A nanobody against a Eubacteriales zinc-finger domain-containing protein

The starting design is a 126-residue nanobody that sits against a zinc-finger domain-containing protein from Eubacteriales, using its framework as well as all three CDRs. The structures and outcomes described here are computed predictions, with no binding measurements behind them.

Target sequence: MQPKYEPSPTPAPNEEAPRGPRCFRCLLSETDHTLYETVRAYIDSLSPELRVPDALYRERLAACTSCKNLINGLCGLCGCFVEARAAKTGSRCPAAAPRW

Starting design: QVQLVESGGGLVQAGGSLRLSCAASGNIDDTNIWGWYRQTPGSQRELVATILMIRGRSAGNTNYVDSVKGRFTISGDNAKNTVYLQMSSLKPEDTAVYYCNLYDFDLSRGRDYAYWGQGTQVTVSS

Predicted starting complex, target first:
Amino acid sequence: MQPKYEPSPTPAPNEEAPRGPRCFRCLLSETDHTLYETVRAYIDSLSPELRVPDALYRERLAACTSCKNLINGLCGLCGCFVEARAAKTGSRCPAAAPRW
Amino acid sequence: QVQLVESGGGLVQAGGSLRLSCAASGNIDDTNIWGWYRQTPGSQRELVATILMIRGRSAGNTNYVDSVKGRFTISGDNAKNTVYLQMSSLKPEDTAVYYCNLYDFDLSRGRDYAYWGQGTQVTVSS
Repeated sequence: MQPKYEPSPTPAPNEEAPRGPRCFRCLLSETDHTLYETVRAYIDSLSPELRVPDALYRERLAACTSCKNLINGLCGLCGCFVEARAAKTGSRCPAAAPRW
Repeated sequence: QVQLVESGGGLVQAGGSLRLSCAASGNIDDTNIWGWYRQTPGSQRELVATILMIRGRSAGNTNYVDSVKGRFTISGDNAKNTVYLQMSSLKPEDTAVYYCNLYDFDLSRGRDYAYWGQGTQVTVSS
């Protein structure tokens, strides 16, 4: 699926060449600590009932780090930071056969 | 859908200042992460600064890469769906195309969206 823009950072128009090295199955916390700190601030801003317990969060991230759609912390299916999406109780993996 | 338009780039002498703007057209949700990135020809795109914006809160959480700390300031104006990058003490190595990026978090629908601008050139002469 083509979102309005690709999940990786690309120049407009979308579908331009990739922006720097692609790290397959890598989280933001592994590839971009500065952006990860802002993503973490978002997760911390969520009310406790909107965040999943830590054990479930780790299980969801483990599923993402074994998934071919994860590149530089972003899921190729939704264009979202998996570290943010996996933290939310109302979220589900966007794949047709969800991994979580 | 949302479109991002950057402005404010140009040619400036080393030691000078510029203010970049990035405005979102269309409806965005109450919570989003904005970022400024930059890229020189033949190099990978580099994150410069990020801000977490939550409508109804006066100050966003900001983070910067080390190379711009103390010289660049990211800020936002929720009423205008706009973020800014105030660049001061500019150096020739800051020369790049600067891109705006928005990650819009939609808690009601459970979908997050990423948007990119077309970029604005900043050239710092020595």

Numbering runs sequentially along each chain and follows no antibody scheme. Much of the interface lies along one target helix. Binder Thr31 and Ile33 in CDR1 and Thr50 and Leu52 in CDR2 together cover target Leu35, Thr38, Val39, Ala41 and Tyr42. Framework residues Leu47, Asn61, Asn63 and Val65 lean on the same helix, and binder Thr50 and Asn63 hydrogen bond to target Thr38.

In CDR3, Tyr103 rests on target Phe81, Phe105 on target Tyr42 and Ala84, and Leu107 on target Lys88. The backbone of binder Gly110 hydrogen bonds to target Arg85, and binder Asp112 forms a salt bridge with target Lys88. Each design is compared with its parent, the best design up to that point.

Against the starting design, p.Thr50Ser + p.Tyr103Glu is predicted to leave the nanobody a far poorer binder. Binder Ser50 keeps the hydrogen bond to target Thr38 but, lacking threonine's methyl group, no longer packs against target Leu35. Binder Glu103 stays on target Phe81 and gains a salt bridge with target Arg19. The pose shifts, and binder Val65 leaves target Thr34. The new charge pair apparently cannot repay the lost nonpolar surface.

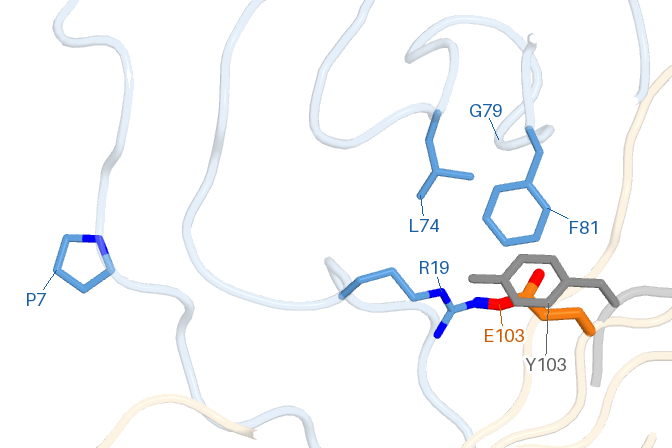
The p.Tyr103Glu site, with the old side chain in gray, the new one in orange, and target residues including Arg19, Leu74 and Phe81 in blue. Each close-up shows one of several predicted models, with close polar atoms joined by dashes; some don't hold up in repeat predictions, and the text doesn't count them.

If we introduce p.Ala114Gly + p.Tyr115Asn, we see much looser predicted binding. In CDR3, Ala114 only grazes target Tyr5 and Gly79, and neither Tyr115 nor the replacements make steady contact. Yet the binder moves, bringing its Phe105 onto target Phe81 and breaking the salt bridge from its Asp112 to target Lys88. The mutated residues may help hold CDR3 in shape.

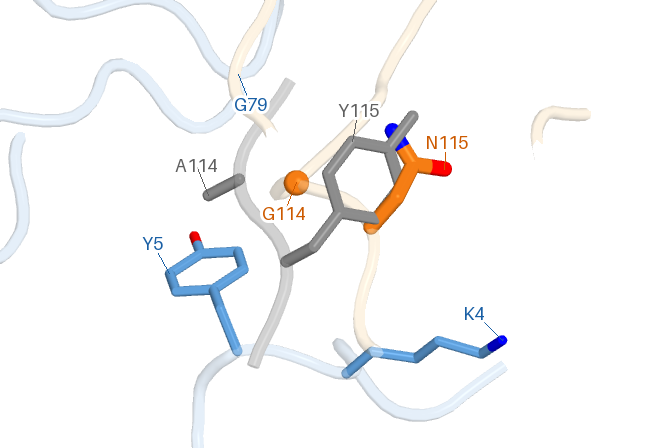
The mutations p.Ala114Gly + p.Tyr115Asn, shown with target Lys4, Tyr5 and Gly79.

With p.Ile33Phe + p.Leu52Phe on the binder, predicted affinity decreases sharply relative to the parent. Binder Ile33 normally fits against target Thr38 and Val39, and binder Leu52 against target Ala41 and Tyr42. The variant cannot be placed reliably, so its contacts are unknown. Rigid aromatic rings may be too bulky at one or both of these sites on the helix.

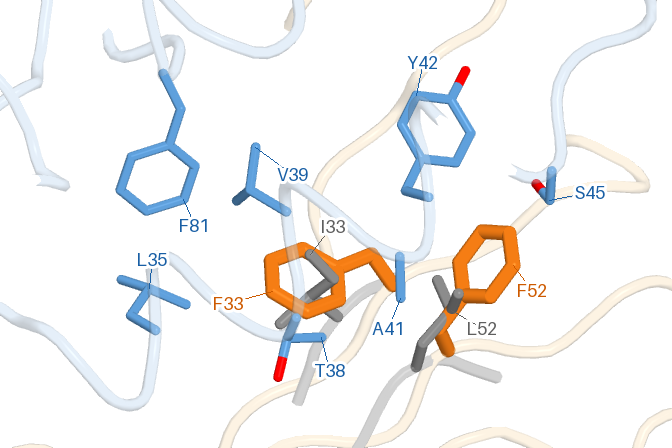
The mutations p.Ile33Phe + p.Leu52Phe beside target Thr38, Val39, Ala41 and Tyr42.

The binder is modified through p.Leu52Arg + p.Phe105Gly, and its computed affinity falls steeply. Both original side chains lie against target Tyr42. Arginine brings a charge to a nonpolar contact, while glycine removes the ring and makes CDR3 more flexible. No dependable pose emerges, but losing hydrophobic cover around that tyrosine is a plausible cause.

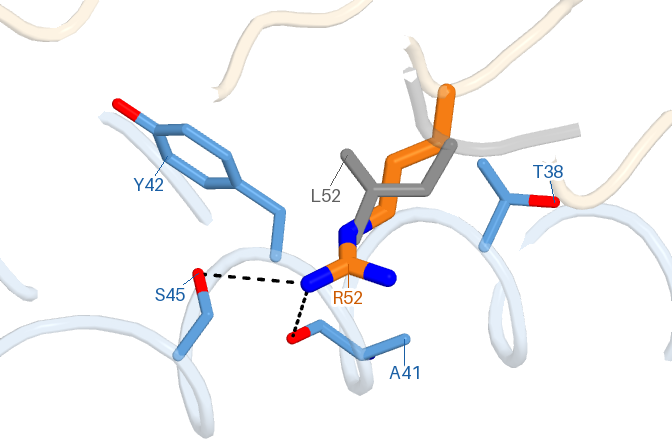
The p.Leu52Arg site with target Thr38, Ala41, Tyr42 and Ser45.

Against the parent, p.Ile51Gly + p.Tyr103Phe is predicted to give a much poorer binder. Local contacts hardly change: binder position 51 still brushes target Thr38, and binder Phe103 meets target Phe81 as the tyrosine does. The pose shifts, however, and binder Val65 loses target Thr34. Glycine might remove internal support for CDR2, although this pair cannot separate the two effects.

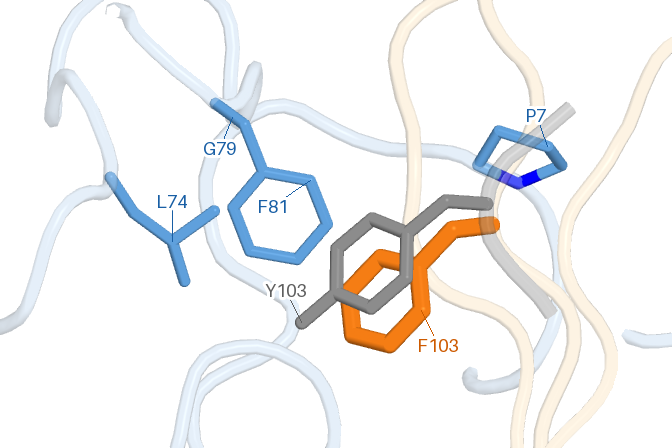
The p.Tyr103Phe site with target Pro7, Leu74, Gly79 and Phe81.

If we introduce p.Thr50Gln + p.Tyr103Phe, the modelled binding is far looser, and the binder's placement becomes uncertain. In the parent, the short, branched Thr50 tucks against target Leu35 and Thr38. Glutamine can also form hydrogen bonds but may be too long for that space. The accompanying mutation removes only a hydroxyl from the ring facing target Phe81.

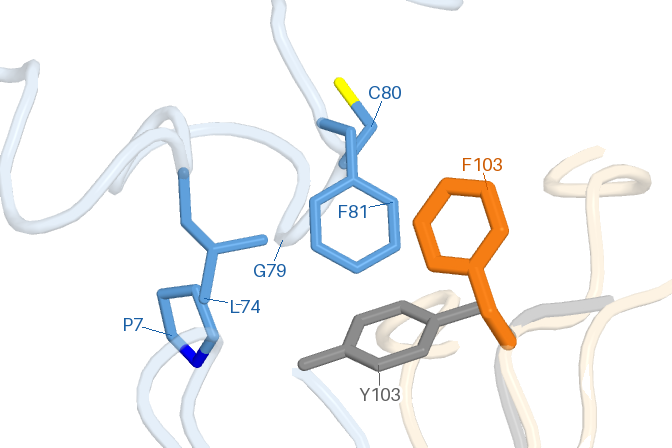
The p.Tyr103Phe site, overlaid on the parent's pose, near target Leu74, Cys80 and Phe81.

With p.Ile51Leu + p.Phe105Met on the binder, expected affinity drops far below the parent's. Binder Leu51 gives up a marginal contact with target Thr38. Binder Met105 still reaches target Tyr42 but not Ala84, and in the altered pose binder Val65 comes off target Thr34. A flexible methionine may be a poor substitute for a flat ring, or the different branching at binder position 51 may disturb CDR2.

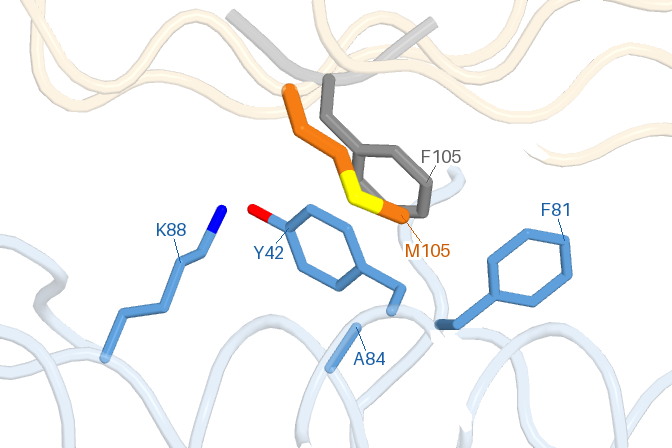
The p.Phe105Met site with target Tyr42, Phe81, Ala84 and Lys88.

Modified through p.Thr50Asp + p.Ile54Leu, the binder suffers a large fall in predicted affinity. Its original Ile54 only skims target Ser45, whereas its Thr50 lies against target Leu35 and Thr38. Burying aspartate's charge there would probably be costly, though the variant yields no trustworthy structure in which to check this.

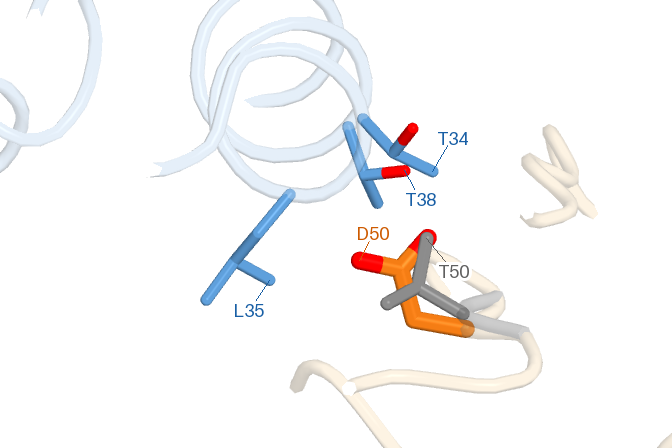
The p.Thr50Asp site, overlaid on the parent's pose, with target Thr34, Leu35 and Thr38.

Against the parent, p.Thr50Asp + p.Leu52Tyr is predicted to leave a far weaker binder. The original CDR2 residues span target Leu35, Thr38, Ala41 and Tyr42, and the variant finds no convincing position. Each design with Asp50 or an aromatic residue at binder position 52 fares badly, which suggests that this part of the helix prefers compact, uncharged partners.

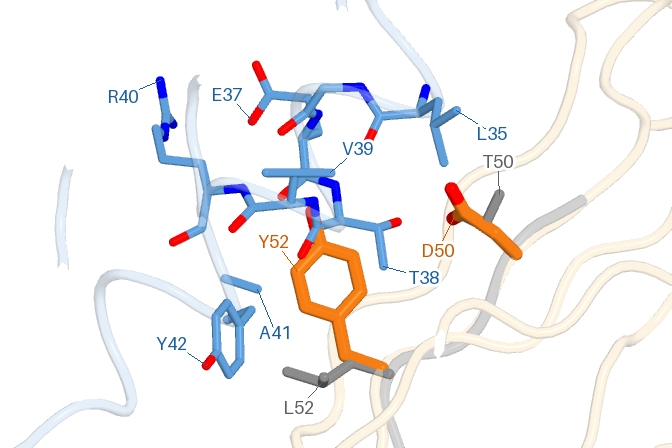
The mutations p.Thr50Asp + p.Leu52Tyr, overlaid on the parent's pose, along target Leu35 through Tyr42.

If we introduce p.Thr31Arg + p.Tyr103Phe, we see tighter predicted binding, and this design becomes the parent. In a shifted pose, binder Arg31 retains the contact with target Tyr42 and adds hydrogen bonds to the side chain and backbone of target Ser45. Binder Phe103 stays on target Phe81. Arginine's reach and hydrogen bond donors offer a likely explanation, but neither mutation is tested alone. Phe103 evidently can be accommodated, despite its presence in earlier losing pairs.

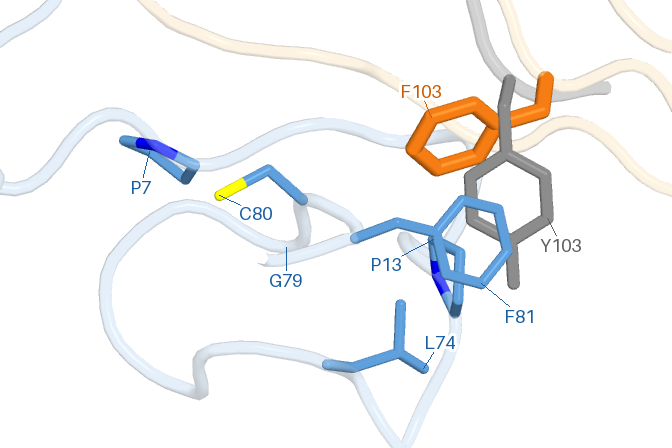
The p.Tyr103Phe site among target Pro13, Leu74, Gly79, Cys80 and Phe81.

With p.Leu107Asp + p.Arg109Glu on the binder, computed affinity increases relative to the new parent, and both mutations carry forward. In that parent, Leu107 makes only glancing contact with target Tyr42 and Lys88. Its replacement, Asp107, hydrogen bonds to target Tyr42 and rests against target Leu46. Binder Glu109 just reaches target Gly90 and Ser91, where arginine has no steady contact. The pose adjusts, and the backbone of binder Asp106 gains a hydrogen bond to target Lys88. A more acidic loop may also suit the nearby positive charges of target Arg85 and Lys88.

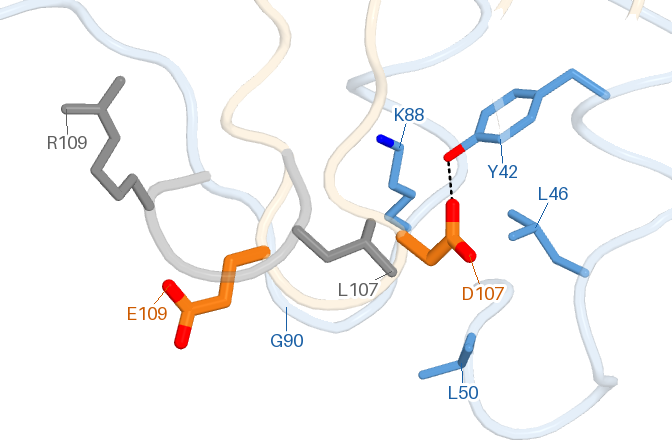
The mutations p.Leu107Asp + p.Arg109Glu, with the parent overlaid on the new pose, near target Tyr42, Leu46, Lys88 and Gly90.

The binder is altered through p.Arg31His + p.Ile51Phe, and its predicted affinity falls. Binder His31 keeps the contact with target Tyr42 and the hydrogen bond to the side chain of target Ser45, but loses the bond to that serine's backbone, perhaps because histidine is shorter. Binder Phe51, like isoleucine, scarcely meets target Thr38. Binder Thr50 regains a hydrogen bond to target Thr38 that the parent lacks, without rescuing the design.

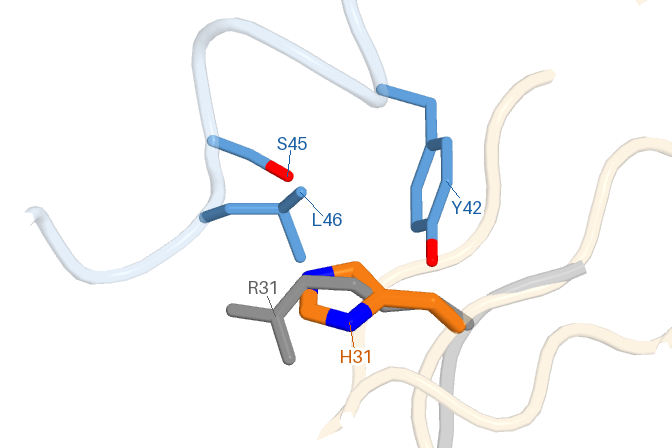
The p.Arg31His site with target Tyr42, Ser45 and Leu46.

Against the parent, p.Thr50Lys + p.Gly110Ala is expected to make a much poorer binder, with no reliable binding geometry. Lysine puts a long, charged side chain where threonine fits against target Leu35 and Thr38. Alanine may restrict the backbone conformation that lets binder Gly110 hydrogen bond to target Arg85. Either could account for the loss.

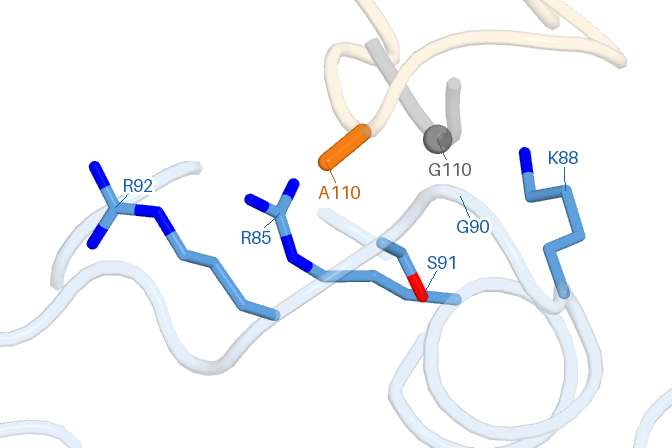
The p.Gly110Ala site with target Arg85, Lys88, Gly90, Ser91 and Arg92.

If we introduce p.Asn32Thr + p.Arg111Gln, the modelled binding tightens, and this design takes over as parent. Binder position 32 has no lasting target contact before or after. Binder Arg111 has none either, but Gln111 hydrogen bonds to the backbone of target Cys78. That bond, and the removal of a positive charge near target Arg85, could explain the gain, although an indirect contribution from binder Thr32 remains possible.

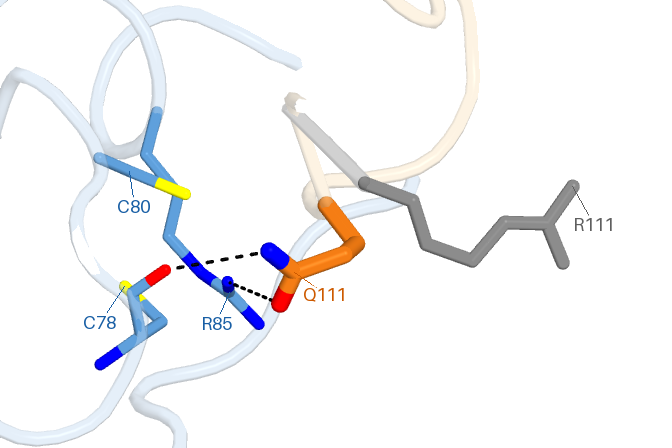
The p.Arg111Gln site with target Cys78, Cys80 and Arg85.

With p.Asp106Glu + p.Ala114Ile on the binder, predicted affinity decreases relative to the parent. Binder Glu106 loses the backbone hydrogen bond to target Lys88 and only grazes target Tyr42. Binder position 114 trades a faint contact with target Pro13 for faint ones with target Leu74 and Gly79. Binder Phe103 loses its packing against target Leu74, possibly crowded by the isoleucine. The hydrogen bond from binder Thr50 to target Thr38 returns here too, but does not make up the difference.

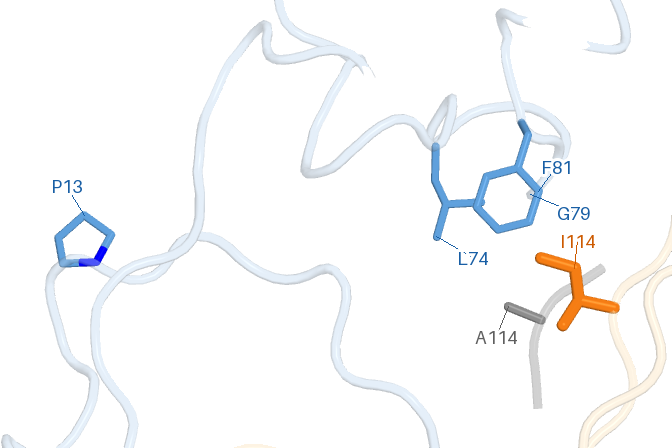
The p.Ala114Ile site with target Pro13, Leu74, Gly79 and Phe81.

Modified through p.Arg31Trp + p.Ile51Thr, the binder shows a steep fall in computed affinity and cannot be positioned with confidence. Tryptophan's rigid ring is unlikely to reproduce arginine's hydrogen bonds to target Ser45. Binder Ile51 has little contact with the target, but every design that replaces it does worse, which hints at a structural role, though always with a second mutation present.

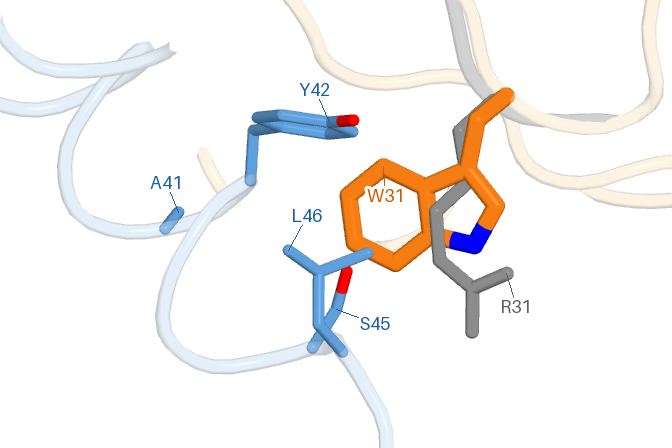
The p.Arg31Trp site, overlaid on the parent's pose, with target Ala41, Tyr42, Ser45 and Leu46.

Against the parent, p.Phe103Leu + p.Asp107Leu is predicted to leave a poorer binder. Binder Leu103 keeps target Phe81 but loses target Leu74. Binder Leu107 lies against target Leu46 and Lys88 but cannot make aspartate's hydrogen bond to target Tyr42. As the pose shifts, binder Gln44 bonds to the backbone of target Gly20 and binder Phe105 meets target Ala84, while the backbones of binder Asp106 and Ser108 lose their bonds to target Lys88 and Gly90. The gains seem not to offset the smaller side chain at 103 and the lost CDR3 hydrogen bonds.

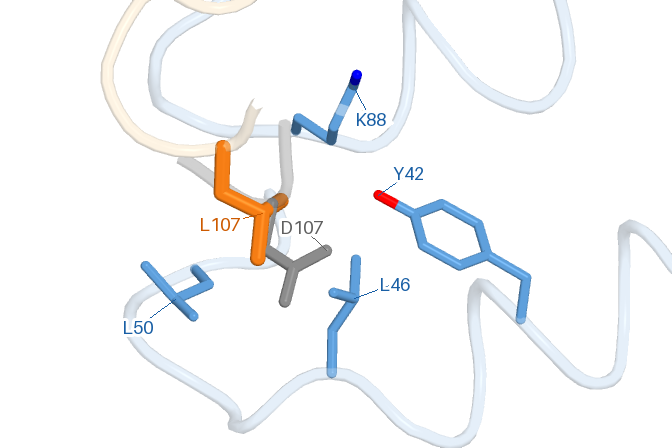
The p.Asp107Leu site with target Tyr42, Leu46, Leu50 and Lys88.

The best design overall carries p.Thr31Arg + p.Asn32Thr + p.Tyr103Phe + p.Leu107Asp + p.Arg109Glu + p.Arg111Gln. It is predicted to bind far better than the starting design, and its interface is modelled with confidence.

Final design: QVQLVESGGGLVQAGGSLRLSCAASGNIDDRTIWGWYRQTPGSQRELVATILMIRGRSAGNTNYVDSVKGRFTISGDNAKNTVYLQMSSLKPEDTAVYYCNLFDFDDSEGQDYAYWGQGTQVTVSS

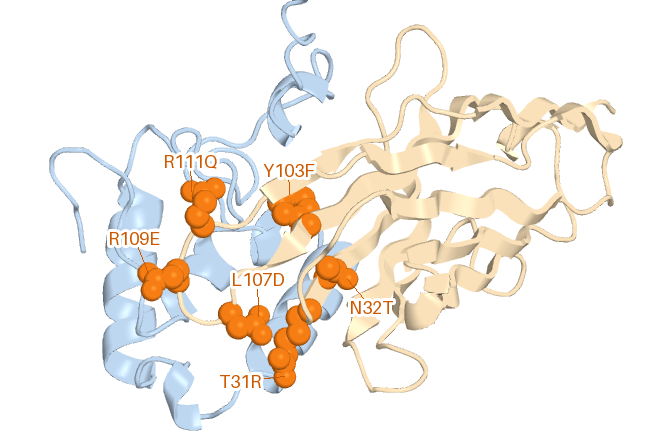
The whole final complex, with the target in pale blue, the binder in pale orange and the side chains that differ from the start as orange spheres.

The predictions favor compact, uncharged side chains along the target helix from Thr34 to Tyr42. Binder Ile33, Leu47, Thr50 and Leu52 carry this packing, supported by Asn61, Asn63 and Val65. At binder position 50, fit seems to matter more than the hydrogen bond. Binder position 31 does best with a long donor, arginine, that reaches target Ser45. Phenylalanine suits binder position 103, against target Leu74 and Phe81, and position 105, against target Tyr42.

Across the rest of CDR3, the favored contacts are polar: Asp107 to target Tyr42, Gln111 to the backbone of target Cys78, and Asp112 to target Lys88. The backbones of binder Asp106, Ser108 and Gly110 bond to target Lys88, Gly90 and Arg85 respectively, and framework Arg45 adds a salt bridge with target Glu16.

Because the mutations come in pairs, each preference is an inference. With that limit, the predictions argue against charge or extra length at binder position 50, aromatic bulk at 33 and 52, and loss of the rings at 103 and 105. They also favor leaving binder Ile51, Ala114 and Tyr115 in place, however little those residues touch the target.